# Nanobody substitutions against a rhomboid peptidase

The starting design is a 124-residue nanobody modelled against a rhomboid membrane-associated serine peptidase from Brochothrix campestris, possibly a single domain of it. All structures and binding effects here are computed, and none is measured.

Target: MVGVIEKNNYNDYVSDFLLGTIEFQKGNHAAAITALERAIAQEPNFPEAFYNLALVHQADGNRLKAIAAAKQASAQSSDASYKALYEKLNESN

Starting binder: QVKLEESGGGLVQAGGSLRLSCAASERIDRFYYLAWFRQAPGAEREFVAVIRWSSGKTYYADSVKGRFTISRDNAKVTVYLQMNNLKREDTAVYFCAVNGRDTSVPLGPLRFYWGQGTQVTVSS

Predicted structure:
């Protein structure tokens, strides 16, 4: 599945998002982050990519990067789950 | 269980047309991308087309641009692939794919789900 995406979707920010999503599903956090960041670099208005990036960083134990990505997803979309994720991650003690 | 079901494949002569359909499980309450991929015998699965749910914006592999059109039904979770001017190189099993969020997983990731595939055979 991953190899199919990599071979057929080069140079398209949507394909980089899909690759990052698949790598995350496989537990390959570094590869997922790399692909999601490539997608965002090509298309900075990409709330779905920021949402998944936040979740990958959270799973990777990188709280500050998770918060930053979730903030972007929430700012770019009215999707209630994006705001909920940002608020959950951004809670201080 | 998330389920995708493709239909509309078959045998067609080169230059002909087919329309593929894919219905997705109601358990996915939000779709972000709906896509078609294909796999020829002995080859790896390759990207064909994708539509972004929120904007309706479409993207195509270079090999199908101008011949294939991806579309969606606004009222149903259904995605279509209109394939015109078919070539022998288009012979493959075509897979529907959906990027979405399973309603049973709160704040879960956007995941990718695959259908079972439908055969398209283009004869000379």
């Amino acid at each position: 599945m991953v190899g199919v995406i990599e071979k057929n979707n080069y140079n398209d920010y949507v394909s980089d998002f899909l690759l990052g999503t698949i790598e995350f599903q496989k537990g390959n956090h570094a590869a997922a982050i790399t692909a999601l960041e490539r997608a965002i670099a090509q298309e900075p208005n990409f709330p779905e990519a920021f949402y998944n990036l936040a979740l990958v960083h959270q799973a990777d134990g990188n709280r500050l990067k998770a918060i930053a990505a979730a903030k972007q997803a929430s700012a770019q979309s009215s999707d209630a789950s994006y705001k909920a994720l940002y608020e959950k991650l951004n809670e201080s003690n | 269980q998330v389920k995708l079901e493709e239909s509309g494949g078959g045998l067609v002569q080169a230059g002909g047309s087919l329309r593929l359909s894919c219905a997705a499980s109601e358990r996915i309450d939000r779709f972000y991308y709906l896509a078609w991929f294909r796999q020829a015998p002995g080859a790896e699965r390759e990207f064909v087309a994708v539509i972004r749910w929120s904007s309706g914006k479409t993207y195509y592999a270079d090999s199908v641009k101008g011949r294939f059109t991806i579309s969606r039904d606004n009222a149903k979770v259904t995605v279509y692939l209109q394939m015109n001017n078919l070539k022998r190189e288009d012979t493959a099993v075509y897979f529907c794919a959906v990027n979405g969020r399973d309603t049973s997983v709160p704040l879960g990731p956007l995941r990718f789900y695959w259908g079972q595939g439908t055969q398209v055979t283009v004869s000379s």

Numbering runs sequentially along each chain. The binder sits on a mostly helical surface: CDR1 reaches target F17, E48 and D79, CDR2 meets target Y13, V14 and E48, and CDR3 stretches from target L18 across Y51 to L85. Each variant is made from the best design so far, called the template, and compared with it.

## L110G

Problem: Binder L110, in CDR3, rests against target E48, Y51 and N52. Judge the L110G variant: does predicted binding drop?

Solution: Yes, it drops, and the model cannot place the binder reliably. Losing the side chain probably leaves a gap and loosens the loop.

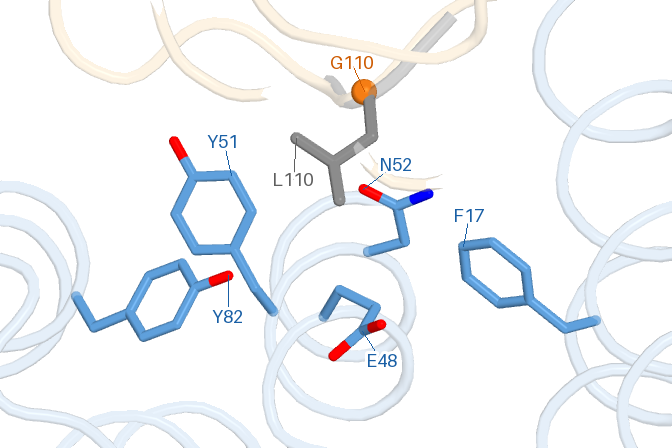
L110G near target E48, Y51 and N52, with the old side chain gray, the new one orange and target residues blue. Each close-up shows one of several predicted models, with close polar atoms joined by dashes; only those that persist from model to model count as bonds in the text.

## L110W

Problem: L110W enlarges the same leucine, whose backbone also hydrogen-bonds to target N52. Claim: variant and template are predicted to bind about equally. True or false?

Solution: True, so leucine stays. Tryptophan keeps those contacts and hydrogen-bonds to target Y82, but CDR1 loses two polar links to target D79, perhaps cancelling the gain.

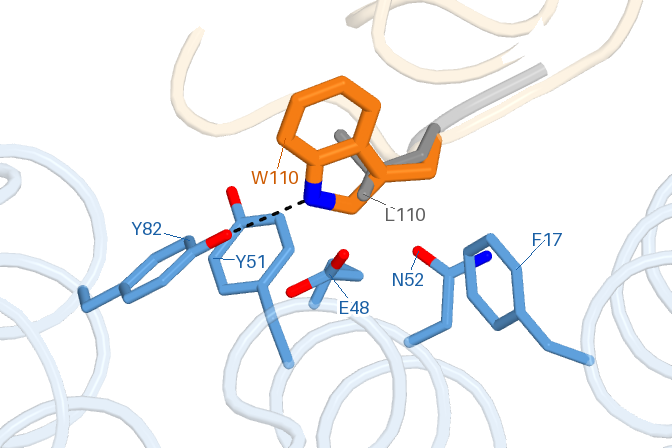
L110W with target E48, Y51, N52 and Y82.

## R30Y/Y32W/N99Y

Problem: In CDR1, R30 forms a salt bridge with target D79, and Y32 touches target E48 and D79. In CDR3, N99 meets target F17. Does R30Y/Y32W/N99Y outperform the template in predicted binding?

Solution: No, it underperforms, with no dependable pose. The added rings may crowd the interface, but this variant cannot single out one substitution.

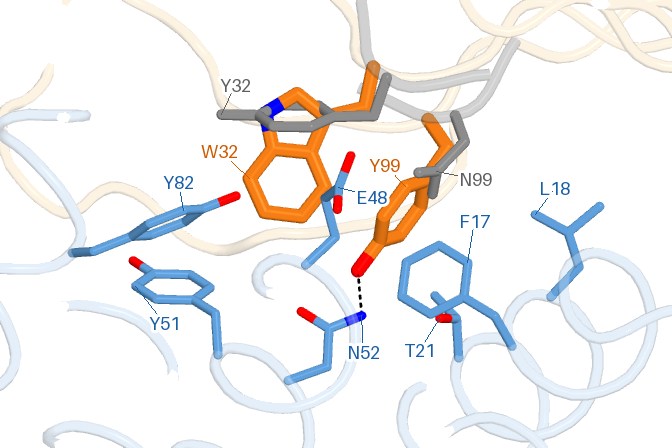
Y32W and N99Y near target F17, L18, E48 and Y51.

## N99I

Problem: Binder N99 lays a polar amide against target F17. Could you say whether, after N99I, the modelled binder attaches better?

Solution: Yes, far better, and this becomes the template. Isoleucine contacts target F17 and L18, while framework F47 moves from target N8 to L18. A compact hydrocarbon likely suits this greasy patch, where burying an amide is costly.

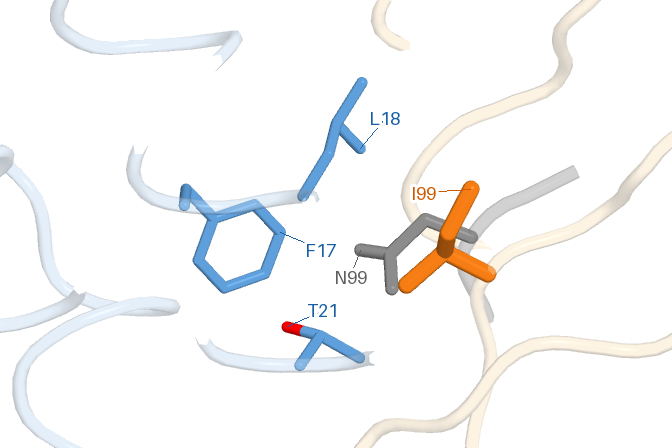
N99I with target F17, L18 and T21.

## I99Y

Problem: Binder I99 now nestles against target F17 and L18. Is I99Y expected to increase affinity?

Solution: No, a large decrease is expected, and no reliable pose emerges. Tyrosine's long, rigid ring probably does not fit the space isoleucine fills.

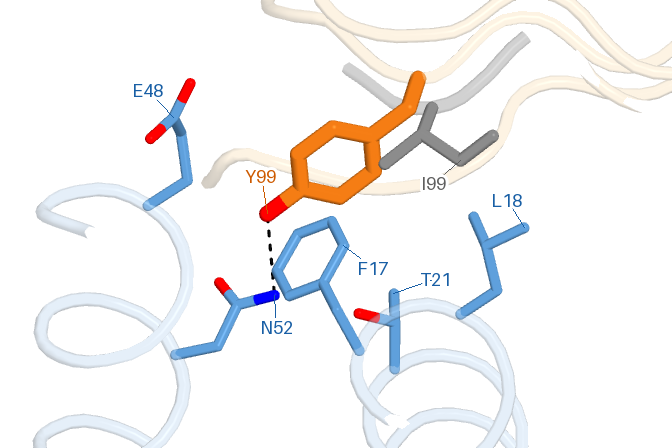
I99Y near target F17, L18, T21 and E48.

## L110S

Problem: Binder L110 covers target E48, Y51 and N52. Tell me plainly whether L110S helps or harms predicted binding.

Solution: It harms. Serine keeps the backbone bond to target N52 and adds another hydrogen bond there, but loses the packing. Together with glycine and tryptophan, this suggests the position needs bulk.

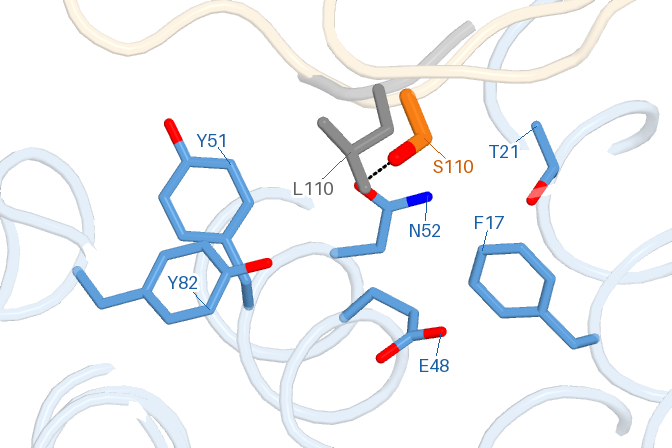
L110S with target E48, Y51 and N52.

## Y33T/I99M/G108P

Problem: Binder Y33, in CDR1, touches target F17 and E48, and I99 touches target F17 and L18. The backbone of G108, in CDR3, hydrogen-bonds to target Y51. Judge Y33T/I99M/G108P: does predicted binding drop?

Solution: Yes, sharply. Threonine makes no lasting contact, methionine trades target L18 for T21, and proline keeps the backbone bond. The missing ring at 33 may matter, though the three effects are entangled.

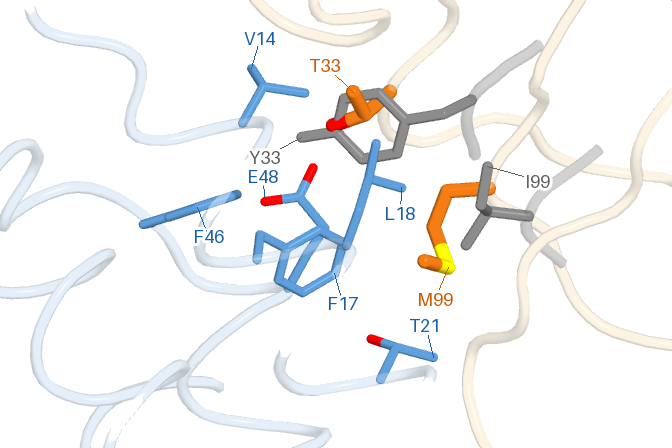
I99M and Y33T near target V14, F17, L18, T21 and E48.

## Y33K

Problem: Y33K replaces the binder ring lying against target F17 and E48. Claim: variant and template have about equal predicted affinity. True or false?

Solution: False; the variant is far worse. Lysine only grazes target Y13, F46 and E48, and binder Y59 loses target Y13 and V14. A flexible, charged chain seems a poor substitute for a flat ring, even beside a glutamate.

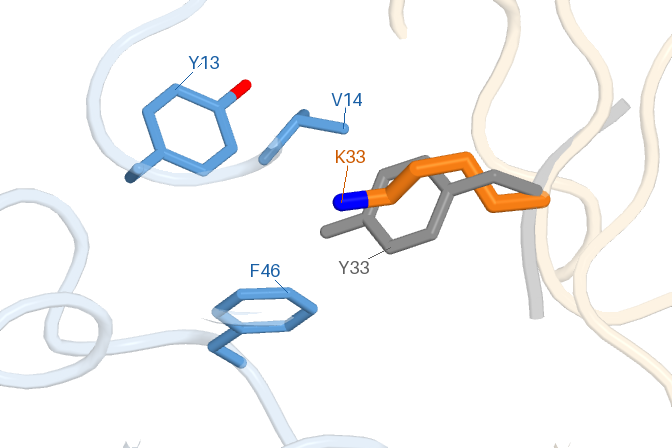
Y33K near target Y13, V14 and F46, with the old binder laid onto the new pose.

## L107M

Problem: Binder L107, in CDR3, lies along target S81, A84, L85 and K88, and its backbone bonds to target Y51. Does L107M outperform the template in modelled binding?

Solution: No, they perform alike, and leucine stays. Methionine keeps all those partners except target S81, so either hydrophobic chain appears adequate.

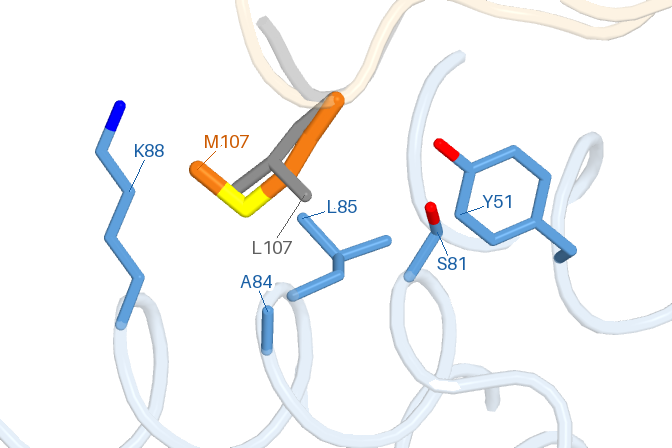
L107M with target Y51, S81, A84, L85 and K88.

## G108P

Problem: Binder G108 engages target Y51 through a backbone hydrogen bond. After G108P alone, is the binder predicted to attach better?

Solution: No, it attaches less well. The bond survives, though binder F47 loses target L18. Proline may restrict a backbone shape that glycine adopts easily.

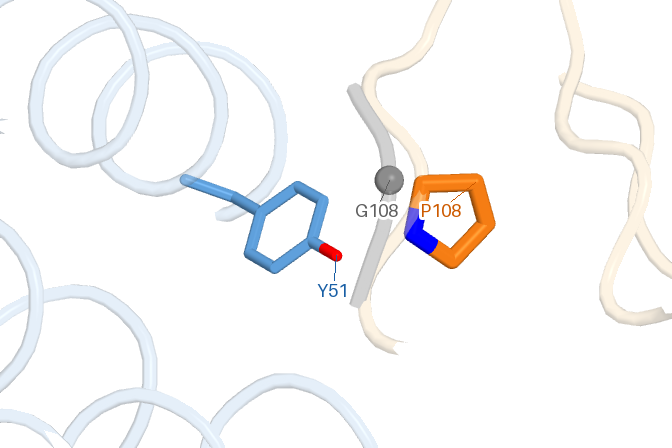
G108P beside target Y51.

## Y33N/Y59I/I99F

Problem: Binder Y33 contacts target F17 and E48, and I99 contacts target F17 and L18. Y59, in CDR2, hydrogen-bonds to target Y13 and touches V14. Is Y33N/Y59I/I99F expected to increase affinity?

Solution: No, a large decrease is expected, and the pose becomes uncertain. Removing a ring at 33 and adding one at 99 echo earlier losses, but no substitution is isolated here.

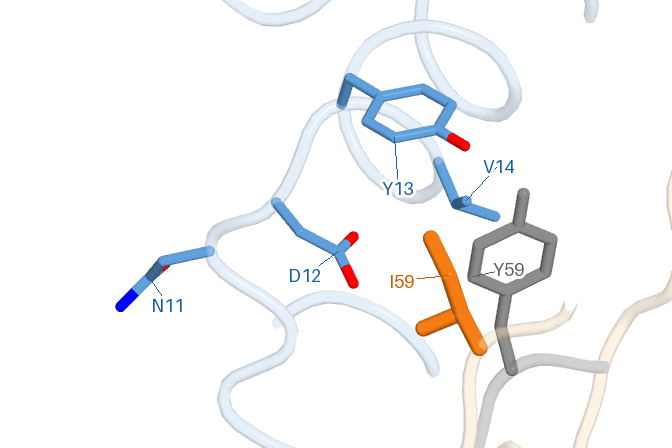
Y59I near target N11, D12, Y13 and V14.

## W53R

Problem: Binder W53, in CDR2, has no persistent contact with the target. Tell me plainly whether W53R helps or harms predicted binding.

Solution: It helps, and becomes the template. Arginine makes no persistent contact either, so contacts do not explain the gain. Distant attraction to the acidic target is one possibility.

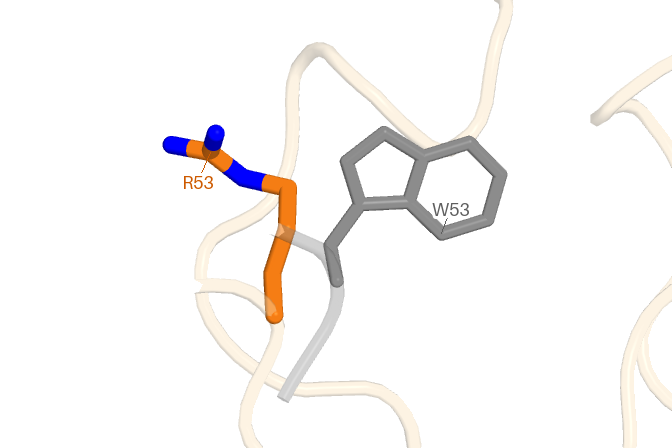
W53R, with no target residue close enough to draw.

## Y33H/S55G/T103P

Problem: In this template, binder Y33 touches target V14, F17 and E48, while S55 in CDR2 and T103 in CDR3 have no stable target partners. Judge Y33H/S55G/T103P: does predicted binding drop?

Solution: No, it climbs, and all three substitutions enter the template. The pose shifts, and histidine hydrogen-bonds to target Y13 and E48 while resting against Y13 and F46. Framework F37 gains target V14 and L18, as binder I99 loses L18. Binder G55 and P103 make no steady contacts but may reshape their loops, so the credit cannot be assigned.

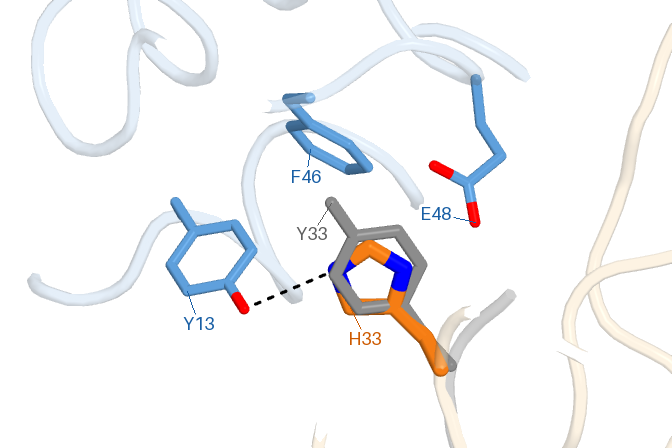
Y33H with target Y13, F46 and E48, the old binder laid onto the new pose.

## G108D

Problem: G108D adds a charged side chain where the binder's backbone meets target Y51. Claim: variant and template are predicted to bind about equally. True or false?

Solution: False; the variant binds far worse. The backbone bond remains, while binder L107 exchanges target S81 for L85. These small changes explain little, but with proline also unfavorable, the loop may depend on glycine's freedom.

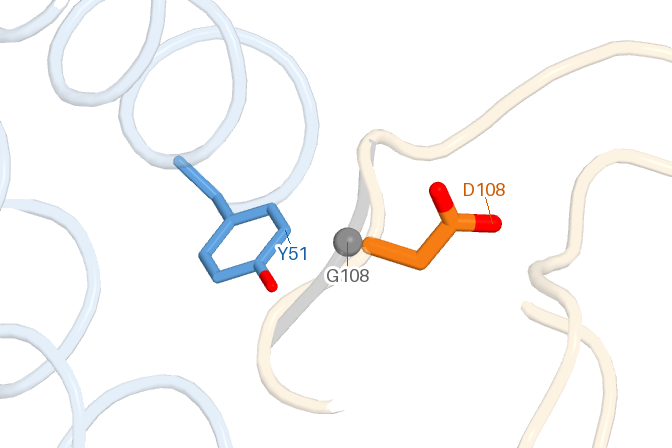
G108D beside target Y51.

## H33W

Problem: Binder H33 hydrogen-bonds to target Y13 and E48 and touches F46. Does H33W outperform the template in computed binding?

Solution: No, they perform alike, so histidine stays. The pose shifts, and tryptophan covers target V14, F17 and F46 while still bonding to E48. Different rings apparently serve here through different contacts.

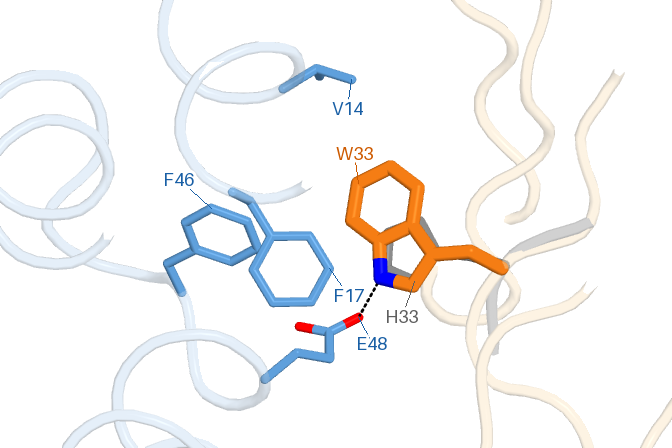
H33W with target V14, F17, F46 and E48, the old binder laid onto the new pose.

## R52Y

Problem: Binder R52, in CDR2, hydrogen-bonds to target Y13 and the backbone of N45, and lies against E43. Could you say whether R52Y is predicted to improve attachment?

Solution: No, attachment is much weaker. Tyrosine touches only target V14, the pose shifts, and binder F37 and F47 both lose contacts. Arginine's reach, charge and hydrogen-bond donors probably suit this acidic loop.

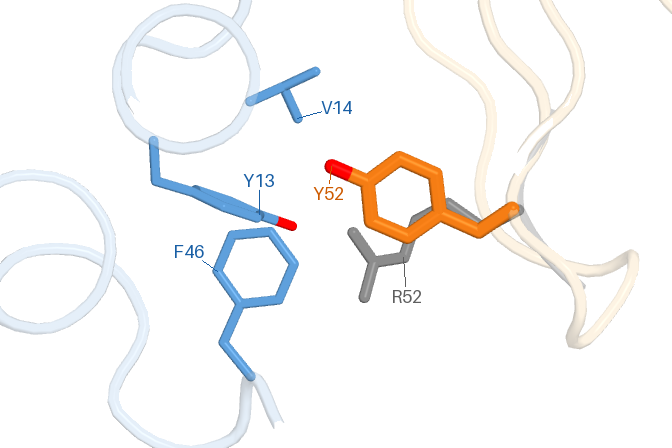
R52Y near target Y13, V14 and F46, with the old binder laid onto the new pose.

## What this target wants

The best design carries Y33H/W53R/S55G/N99I/T103P. It has a confidently modelled interface and is predicted to bind far better than the start.

Final binder: QVKLEESGGGLVQAGGSLRLSCAASERIDRFYHLAWFRQAPGAEREFVAVIRRSGGKTYYADSVKGRFTISRDNAKVTVYLQMNNLKREDTAVYFCAVIGRDPSVPLGPLRFYWGQGTQVTVSS

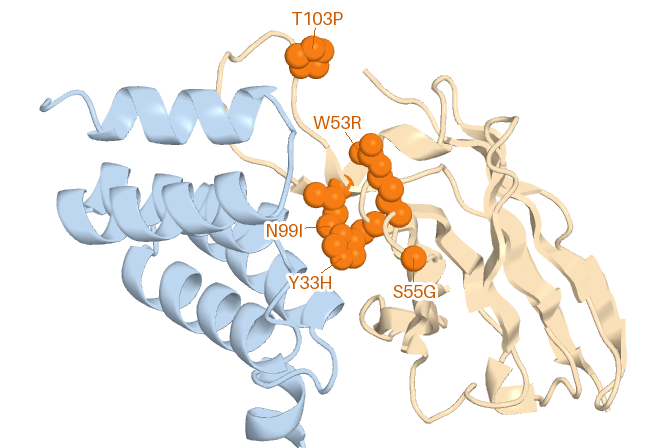
The final complex, with the target pale blue, the binder pale orange and side chains that differ from the start as orange spheres.

The predictions favor a compact hydrophobic residue at binder position 99, with isoleucine against target F17. They favor bulk at 110, leucine or tryptophan against target E48 and Y51, and leucine or methionine at 107. Glycine is preferred at 108, where CDR3 backbone bonds grip target Y51 and N52.

Toward target Y13, F46 and E48, they favor an aromatic ring at 33 that can hydrogen-bond, with arginine at 52 reaching the neighboring loop. Arginine at 53 is also favored, without direct contact. Binder F37, F47 and F112 cover the patch around target V14, although they were never varied.

The models argue against tyrosine at 99 or 52, glycine or serine at 110, lysine at 33, and proline or aspartate at 108.